User: A histidine on a helix of my target, the flagellar secretion chaperone FliS from Alphaproteobacteria, sits in a cradle of side chains from an 87-residue minibinder.

Target: MHMQAVKSYQKTSNQDFIQSASPEQVVHFLLSQLKSELNKLNSCIQNKDMSGKADSMTKVLMNIHVLGTSLDFEKGGVIATNLFQLYEHIRLVSIKASQENNHDILKSALTVASEIEDAWKSLIELSK

Starting binder: DEELSPLEAVAVLMELLEPLFRGAVEALEAAEGGDEEIRRAVARMLRKIYRRVSIAVKLFLAKLGKKGKLTREEIEEIFREAEEAVR

Predicted structure:
Amino acid sequence: MHMQAVKSYQKTSNQDFIQSASPEQVVHFLLSQLKSELNKLNSCIQNKDMSGKADSMTKVLMNIHVLGTSLDFEKGGVIATNLFQLYEHIRLVSIKASQENNHDILKSALTVASEIEDAWKSLIELSK
Amino acid sequence: DEELSPLEAVAVLMELLEPLFRGAVEALEAAEGGDEEIRRAVARMLRKIYRRVSIAVKLFLAKLGKKGKLTREEIEEIFREAEEAVR
Repeated sequence: MHMQAVKSYQKTSNQDFIQSASPEQVVHFLLSQLKSELNKLNSCIQNKDMSGKADSMTKVLMNIHVLGTSLDFEKGGVIATNLFQLYEHIRLVSIKASQENNHDILKSALTVASEIEDAWKSLIELSK
Repeated sequence: DEELSPLEAVAVLMELLEPLFRGAVEALEAAEGGDEEIRRAVARMLRKIYRRVSIAVKLFLAKLGKKGKLTREEIEEIFREAEEAVR
């Protein structure tokens, strides 16, 4: 199998998912990116990688802001309010962990982000 | 200007947001260890930036939801519209 053909197939599969994604699948993609960047932030704090810390923190805040802004409080009610509060928790904890260079503080943000992603994944499966 | 899929449009949005959030991170780092007045001034500045970003993201999501696809030029215009809206 030609290496270029394998990479083209993998790229095509991701684009097919992206092009067919529902609004829920876009949110799940953002949550996956948030979890990835929180793990990177955790590693950068542990390794004292200040450039990587700034980069991962930037992307954490970006993902949280878009996710929070995407909430529909009229249709979502209590669920949307609870999600907003969880996103605010992740944001505040991430800022504190970065400012204090203390990755232990970040542990709750990582846990919450994973739980939201798992819940969202379950919602996508139930809506099929 | 080519039409972007929804996730491609989100990628462009994140690209355009990145300089603003990188500036916010740098401001937070610069305020680290500063006195209360400096920290409060940075917080006020960041809230103004975040308000503009929130308007841009809301406009982006509304247009993406209505049209299904956006061009890069349309996304850049959304940011200009958001800047005008907070003035």

What holds them together?

Expert: Every structure and binding effect here is a prediction, as none of these binders has been made or assayed. That histidine, target H65, meets F21 from the binder's first helix and Y50, V53 and S54 from its second. The first helix also covers target F29 and M62 and forms a salt bridge to target D55.

User: The first trial is L7V, in the binder's first helix. What happens?

Expert: L7 rests against target I18, V26 and F29. Shortening it is predicted to leave binding about the same, so the start remains the running best. V7 keeps only F29, but binder V10 gains target L30, which may compensate.

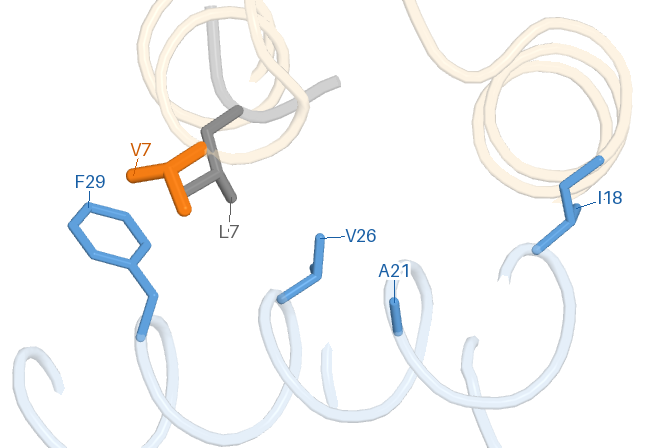
L7V near target I18, V26 and F29, with the old side chain gray, the new one orange and target residues blue. Each close-up shows one of several predicted models, with close polar atoms joined by dashes; the text goes by what most predictions agree on, which may be fewer bonds.

User: What about L13Q+Y50Q?

Expert: Binder L13, in the first helix, grazes target V66, while Y50 lies against H65. The pair is predicted to destabilize the complex severely. No reliable pose emerges, so lost hydrophobic packing is only a possible cause, and neither mutation can be singled out.

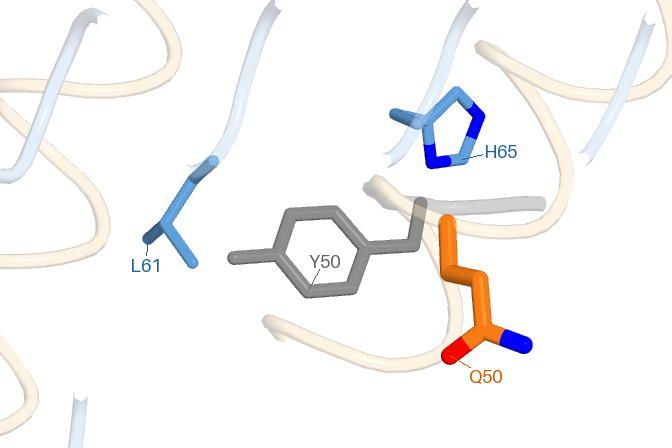
Y50Q laid onto the earlier pose, beside target L61 and H65.

User: How does L7K fare?

Expert: Lysine replaces the leucine covering target I18, V26 and F29, and is predicted to diminish binding sharply. K7 finds no lasting partner, probably because its charge suits this nonpolar patch poorly.

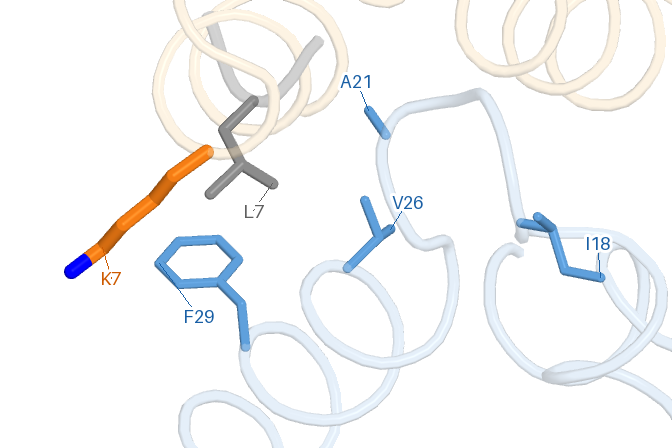
L7K beside target I18, V26 and F29.

User: And L7E+V10L?

Expert: The same leucine changes along with binder V10, which brushes target V26 and L30. Together they are predicted to greatly destabilize the complex. E7 only skims target Q10, Q19 and F29. Binder L10 meets target V26, L28 gains target I95, and Y50 adds a backbone hydrogen bond to H65, but losing the nonpolar contact at position 7 likely outweighs these.

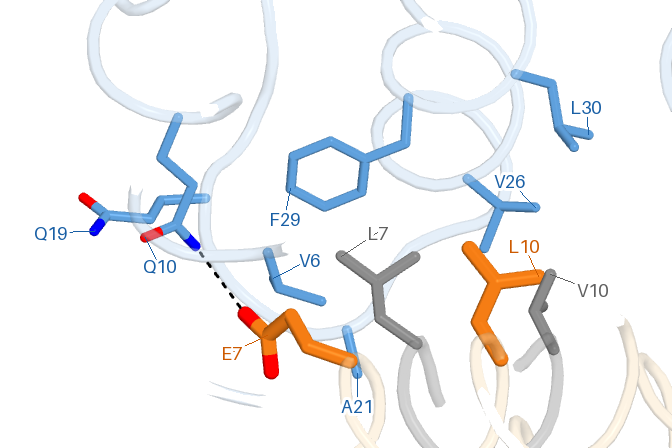
L7E+V10L with target Q10, Q19, V26, F29 and L30.

User: What does L17V+F21Y do?

Expert: In the first helix, L17 lightly touches target M62 and V66, and F21 nestles against target L61, M62 and H65. This trial is predicted to diminish binding. Y21 keeps those partners and hydrogen-bonds to H65, while V17 just grazes M62. Either the shorter side chain or the cost of burying a hydroxyl could be responsible.

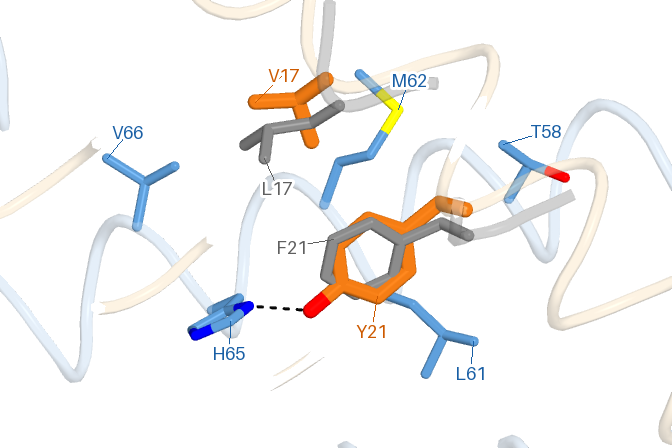
L17V+F21Y among target L61, M62, H65 and V66.

User: And F21Y+R22M?

Expert: Besides the ring against H65, this changes binder R22, the salt-bridge partner of target D55. The combination is predicted to diminish binding heavily. Y21 again hydrogen-bonds to H65 and also meets target T58, which M22 hardly reaches. Losing the salt bridge plausibly matters, though that change is not isolated.

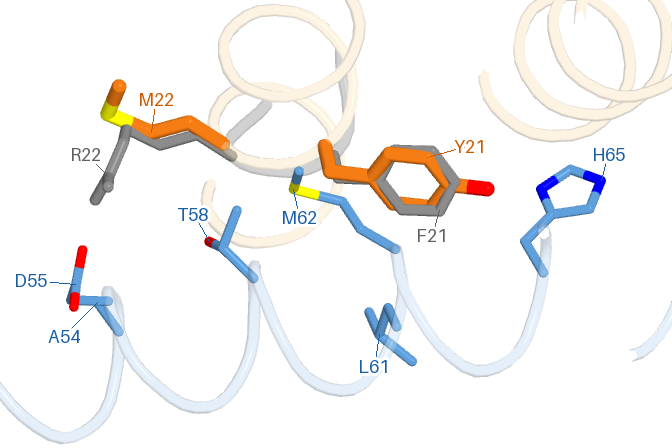
F21Y+R22M with target D55, T58 and H65.

User: What comes of E18A?

Expert: Binder E18 leans on target M62, near the like charge of D55. Alanine is predicted to destabilize the complex markedly. A18 still meets M62, and binder R22 now also presses against D55, so the contacts don't explain the loss.

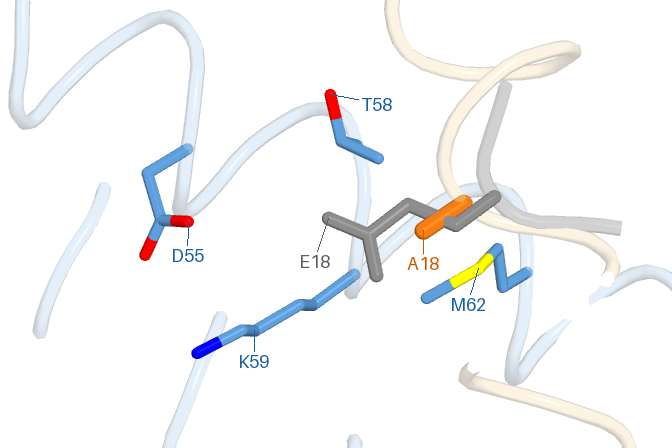
E18A near target D55, K59 and M62.

User: How about L28F+E32M?

Expert: Late in the first helix, L28 has no stable target contact, and E32 lies against target Q99. These mutations are predicted to diminish binding steeply. F28 takes up Q99 while M32 nearly loses it, so perhaps greasier side chains are a poor match for this polar spot.

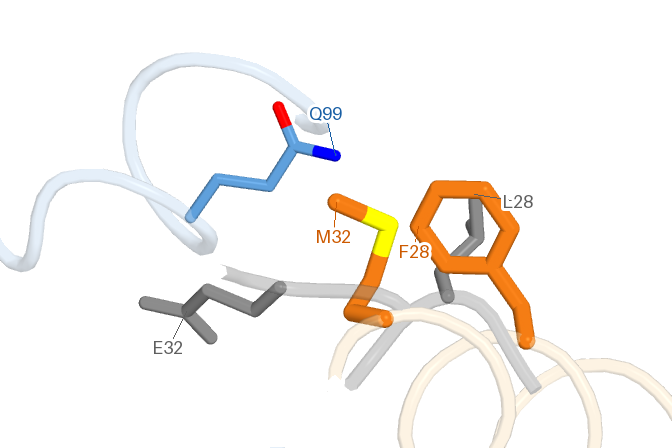
L28F+E32M beside target Q99.

User: And F21I+E32N?

Expert: This replaces the ring on target L61, M62 and H65, and the glutamate on Q99. It is predicted to strongly destabilize the complex. I21 contacts target T58, L61 and M62 but misses H65, N32 scarcely reaches Q99, and binder V25 loses target A54. Both new side chains may be too short.

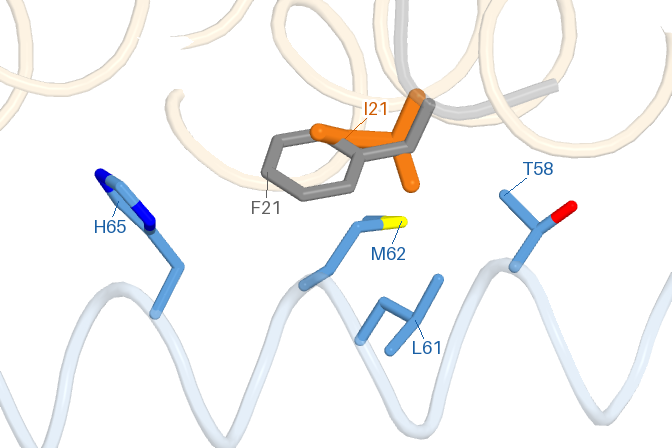
F21I among target T58, L61, M62 and H65.

User: What happens with L13R?

Expert: Binder L13 makes only glancing contact with target V66. Arginine there is predicted to diminish binding drastically. As in the trial containing L13Q, no dependable pose results, suggesting that this leucine supports the binder's fold or needs to stay nonpolar beside the interface.

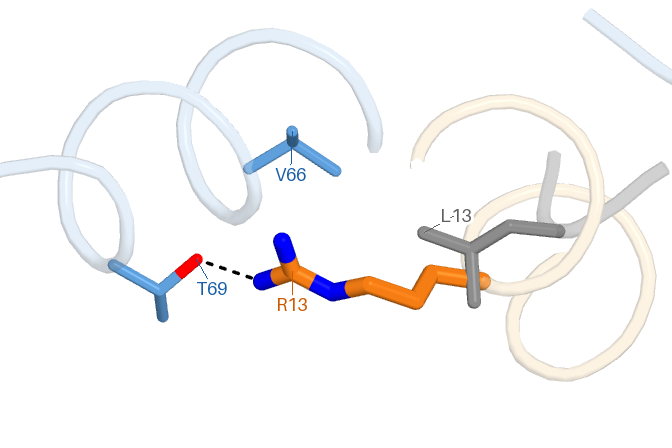
L13R near target V66 and T69.

User: What about L7V+A11Q?

Expert: Binder L7 covers target I18, V26 and F29, while A11, a helical turn along, has no steady partner. The pair is predicted to boost binding and becomes the running best. V7 sits against target Q25 and F29, Q11 also meets F29, and V10 gains target L30. Since L7V alone is neutral, the gain likely comes from glutamine reaching the ring, at least alongside V7.

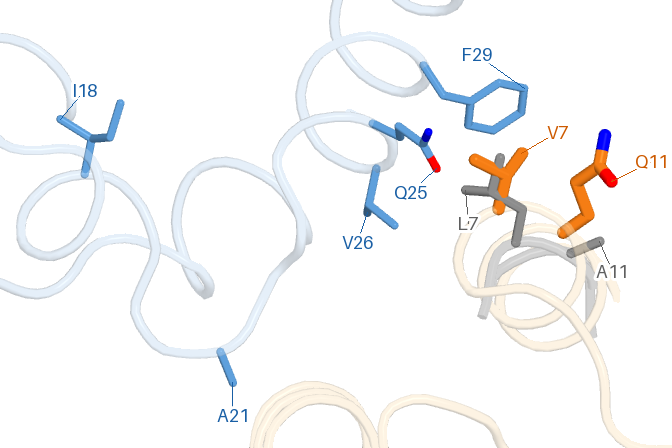
L7V+A11Q with target I18, Q25, V26 and F29.

User: From there, what does Q11Y do?

Expert: Binder Q11 lies on target F29. Tyrosine is predicted to destabilize the complex, so glutamine stays. Y11 touches the same ring, and the contacts leave the difference unexplained.

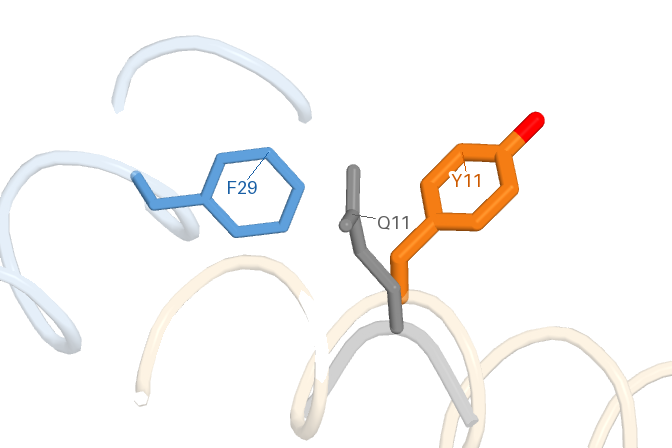
Q11Y beside target F29.

User: And M14Q?

Expert: In the running best, M14 of the first helix contacts target L30, M62 and N63. The mutation is predicted to stabilize the complex and is carried forward. Q14 keeps M62 and hydrogen-bonds to target Q33, although binder E18 loses its M62 contact. An amide of similar length probably suits this boundary between polar and nonpolar surface.

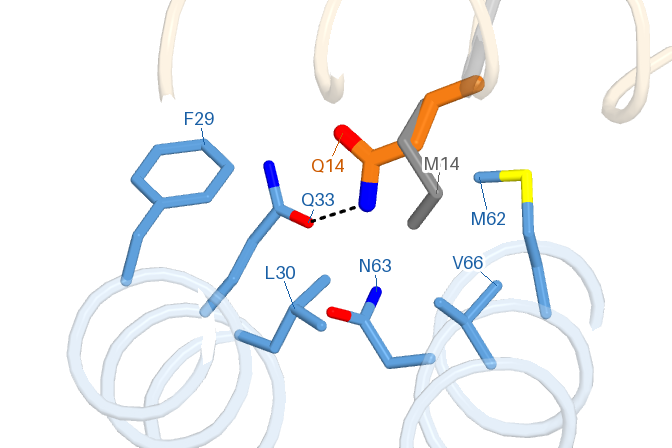
M14Q among target L30, Q33, M62 and N63.

User: How does A24E+K66R compare?

Expert: Neither A24 in the binder's first helix nor K66 in its second consistently touches the target. Predicted binding is essentially unchanged, and the running best stands. E24 reaches target L61 and binder L64 gains target P23, while R66 stays unengaged. These additions apparently contribute little.

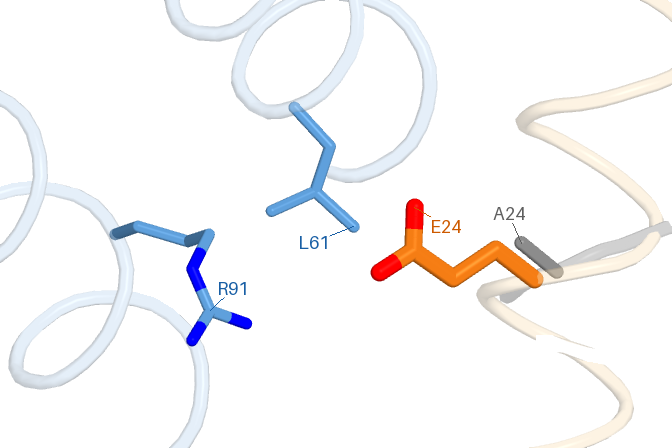
A24E near target L61 and R91.

User: What of V7Y?

Expert: Binder V7 rests on target Q25 and F29. Swapping in tyrosine is predicted to diminish binding. Y7 has the same partners, so the contacts offer no explanation, though its bulk may fit less comfortably.

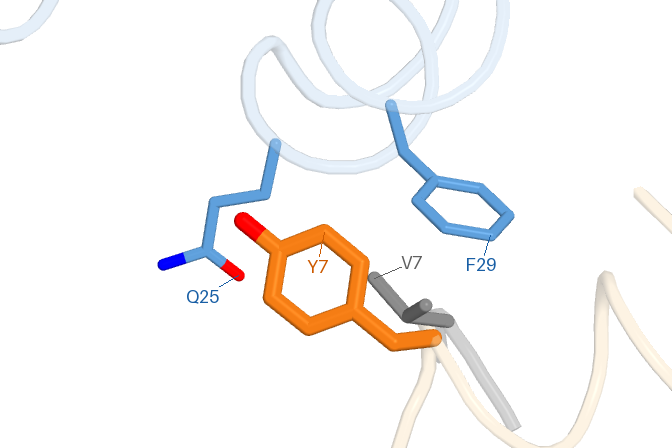
V7Y beside target Q25 and F29.

User: And E29D+V53Q?

Expert: E29 in the first helix brushes target A54, and V53 in the second flanks H65. This pairing is predicted to destabilize the complex. D29 loses touch and Q53 only skims H65, while binder S54 loses its hydrogen bond to H65 and E32 leaves target Q99. A loosened cradle around the histidine is a plausible cause, but either mutation could contribute.

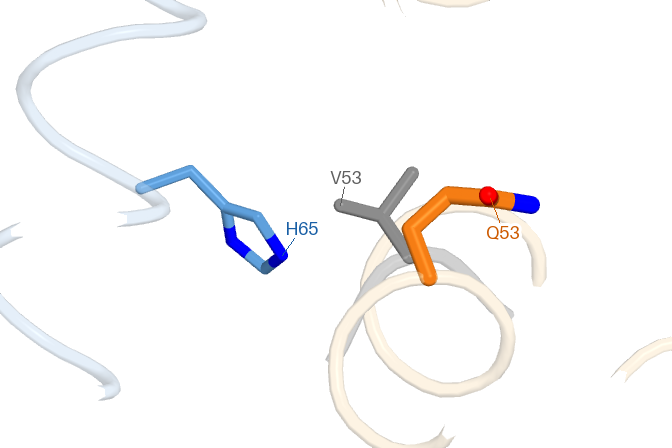
V53Q beside target H65.

User: What does V10L do?

Expert: Binder V10 now sits against target V26, F29 and L30. Leucine is predicted to leave the complex about as stable, so valine stays. L10 keeps the same partners and binder L64 gains target P23, suggesting that either aliphatic side chain fills this spot adequately.

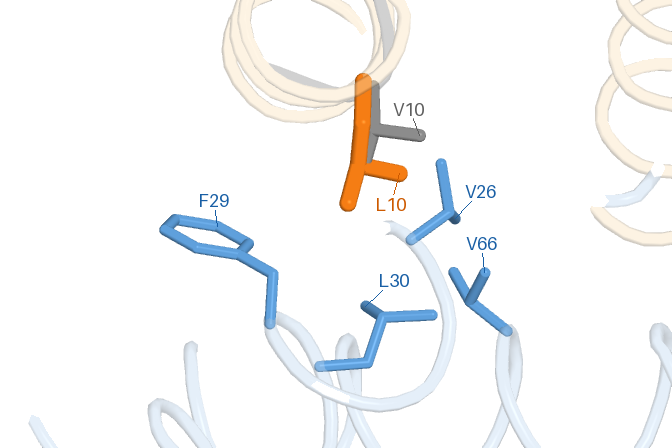
V10L among target V26, F29 and L30.

User: Which design comes out best overall?

Expert: The one carrying L7V+A11Q+M14Q, which together are predicted to boost binding greatly over the start.

Its sequence: DEELSPVEAVQVLQELLEPLFRGAVEALEAAEGGDEEIRRAVARMLRKIYRRVSIAVKLFLAKLGKKGKLTREEIEEIFREAEEAVR

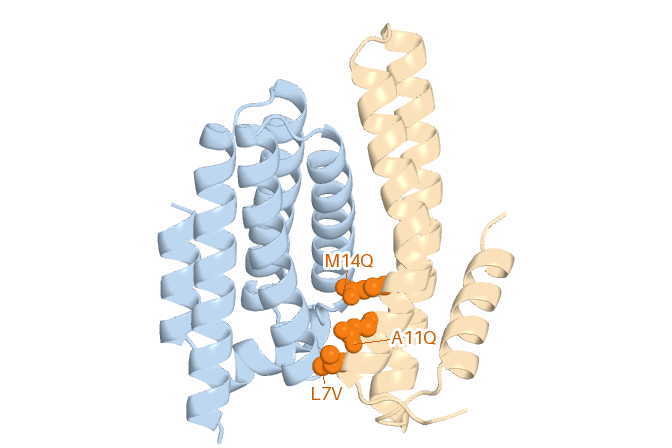
The whole final complex, with the target pale blue, the binder pale orange and side chains that differ from the start as orange spheres.

User: So what does this target want from a binder?

Expert: Around target F29, the predictions favor aliphatic side chains at binder positions 7 and 10, with glutamine at 11. They also favor glutamine at 14, linking target Q33 and M62. Target H65 is best enclosed by binder F21, Y50 and V53, with a hydrogen bond from S54.

The favored design keeps binder R22 paired with target D55 and binder E32 against target Q99. Nonpolar binder residues fill out the interface: L17 on target M62, V25 on A54, M57 and T58, and V57 on V66 and T69.

In the binder, the predictions argue against charge at 7, tyrosine at 7 or 11, alanine at 18 and polar replacements for L13. Changes to F21, R22, E32, Y50 or V53 also look unfavorable, though that evidence comes only from paired mutations.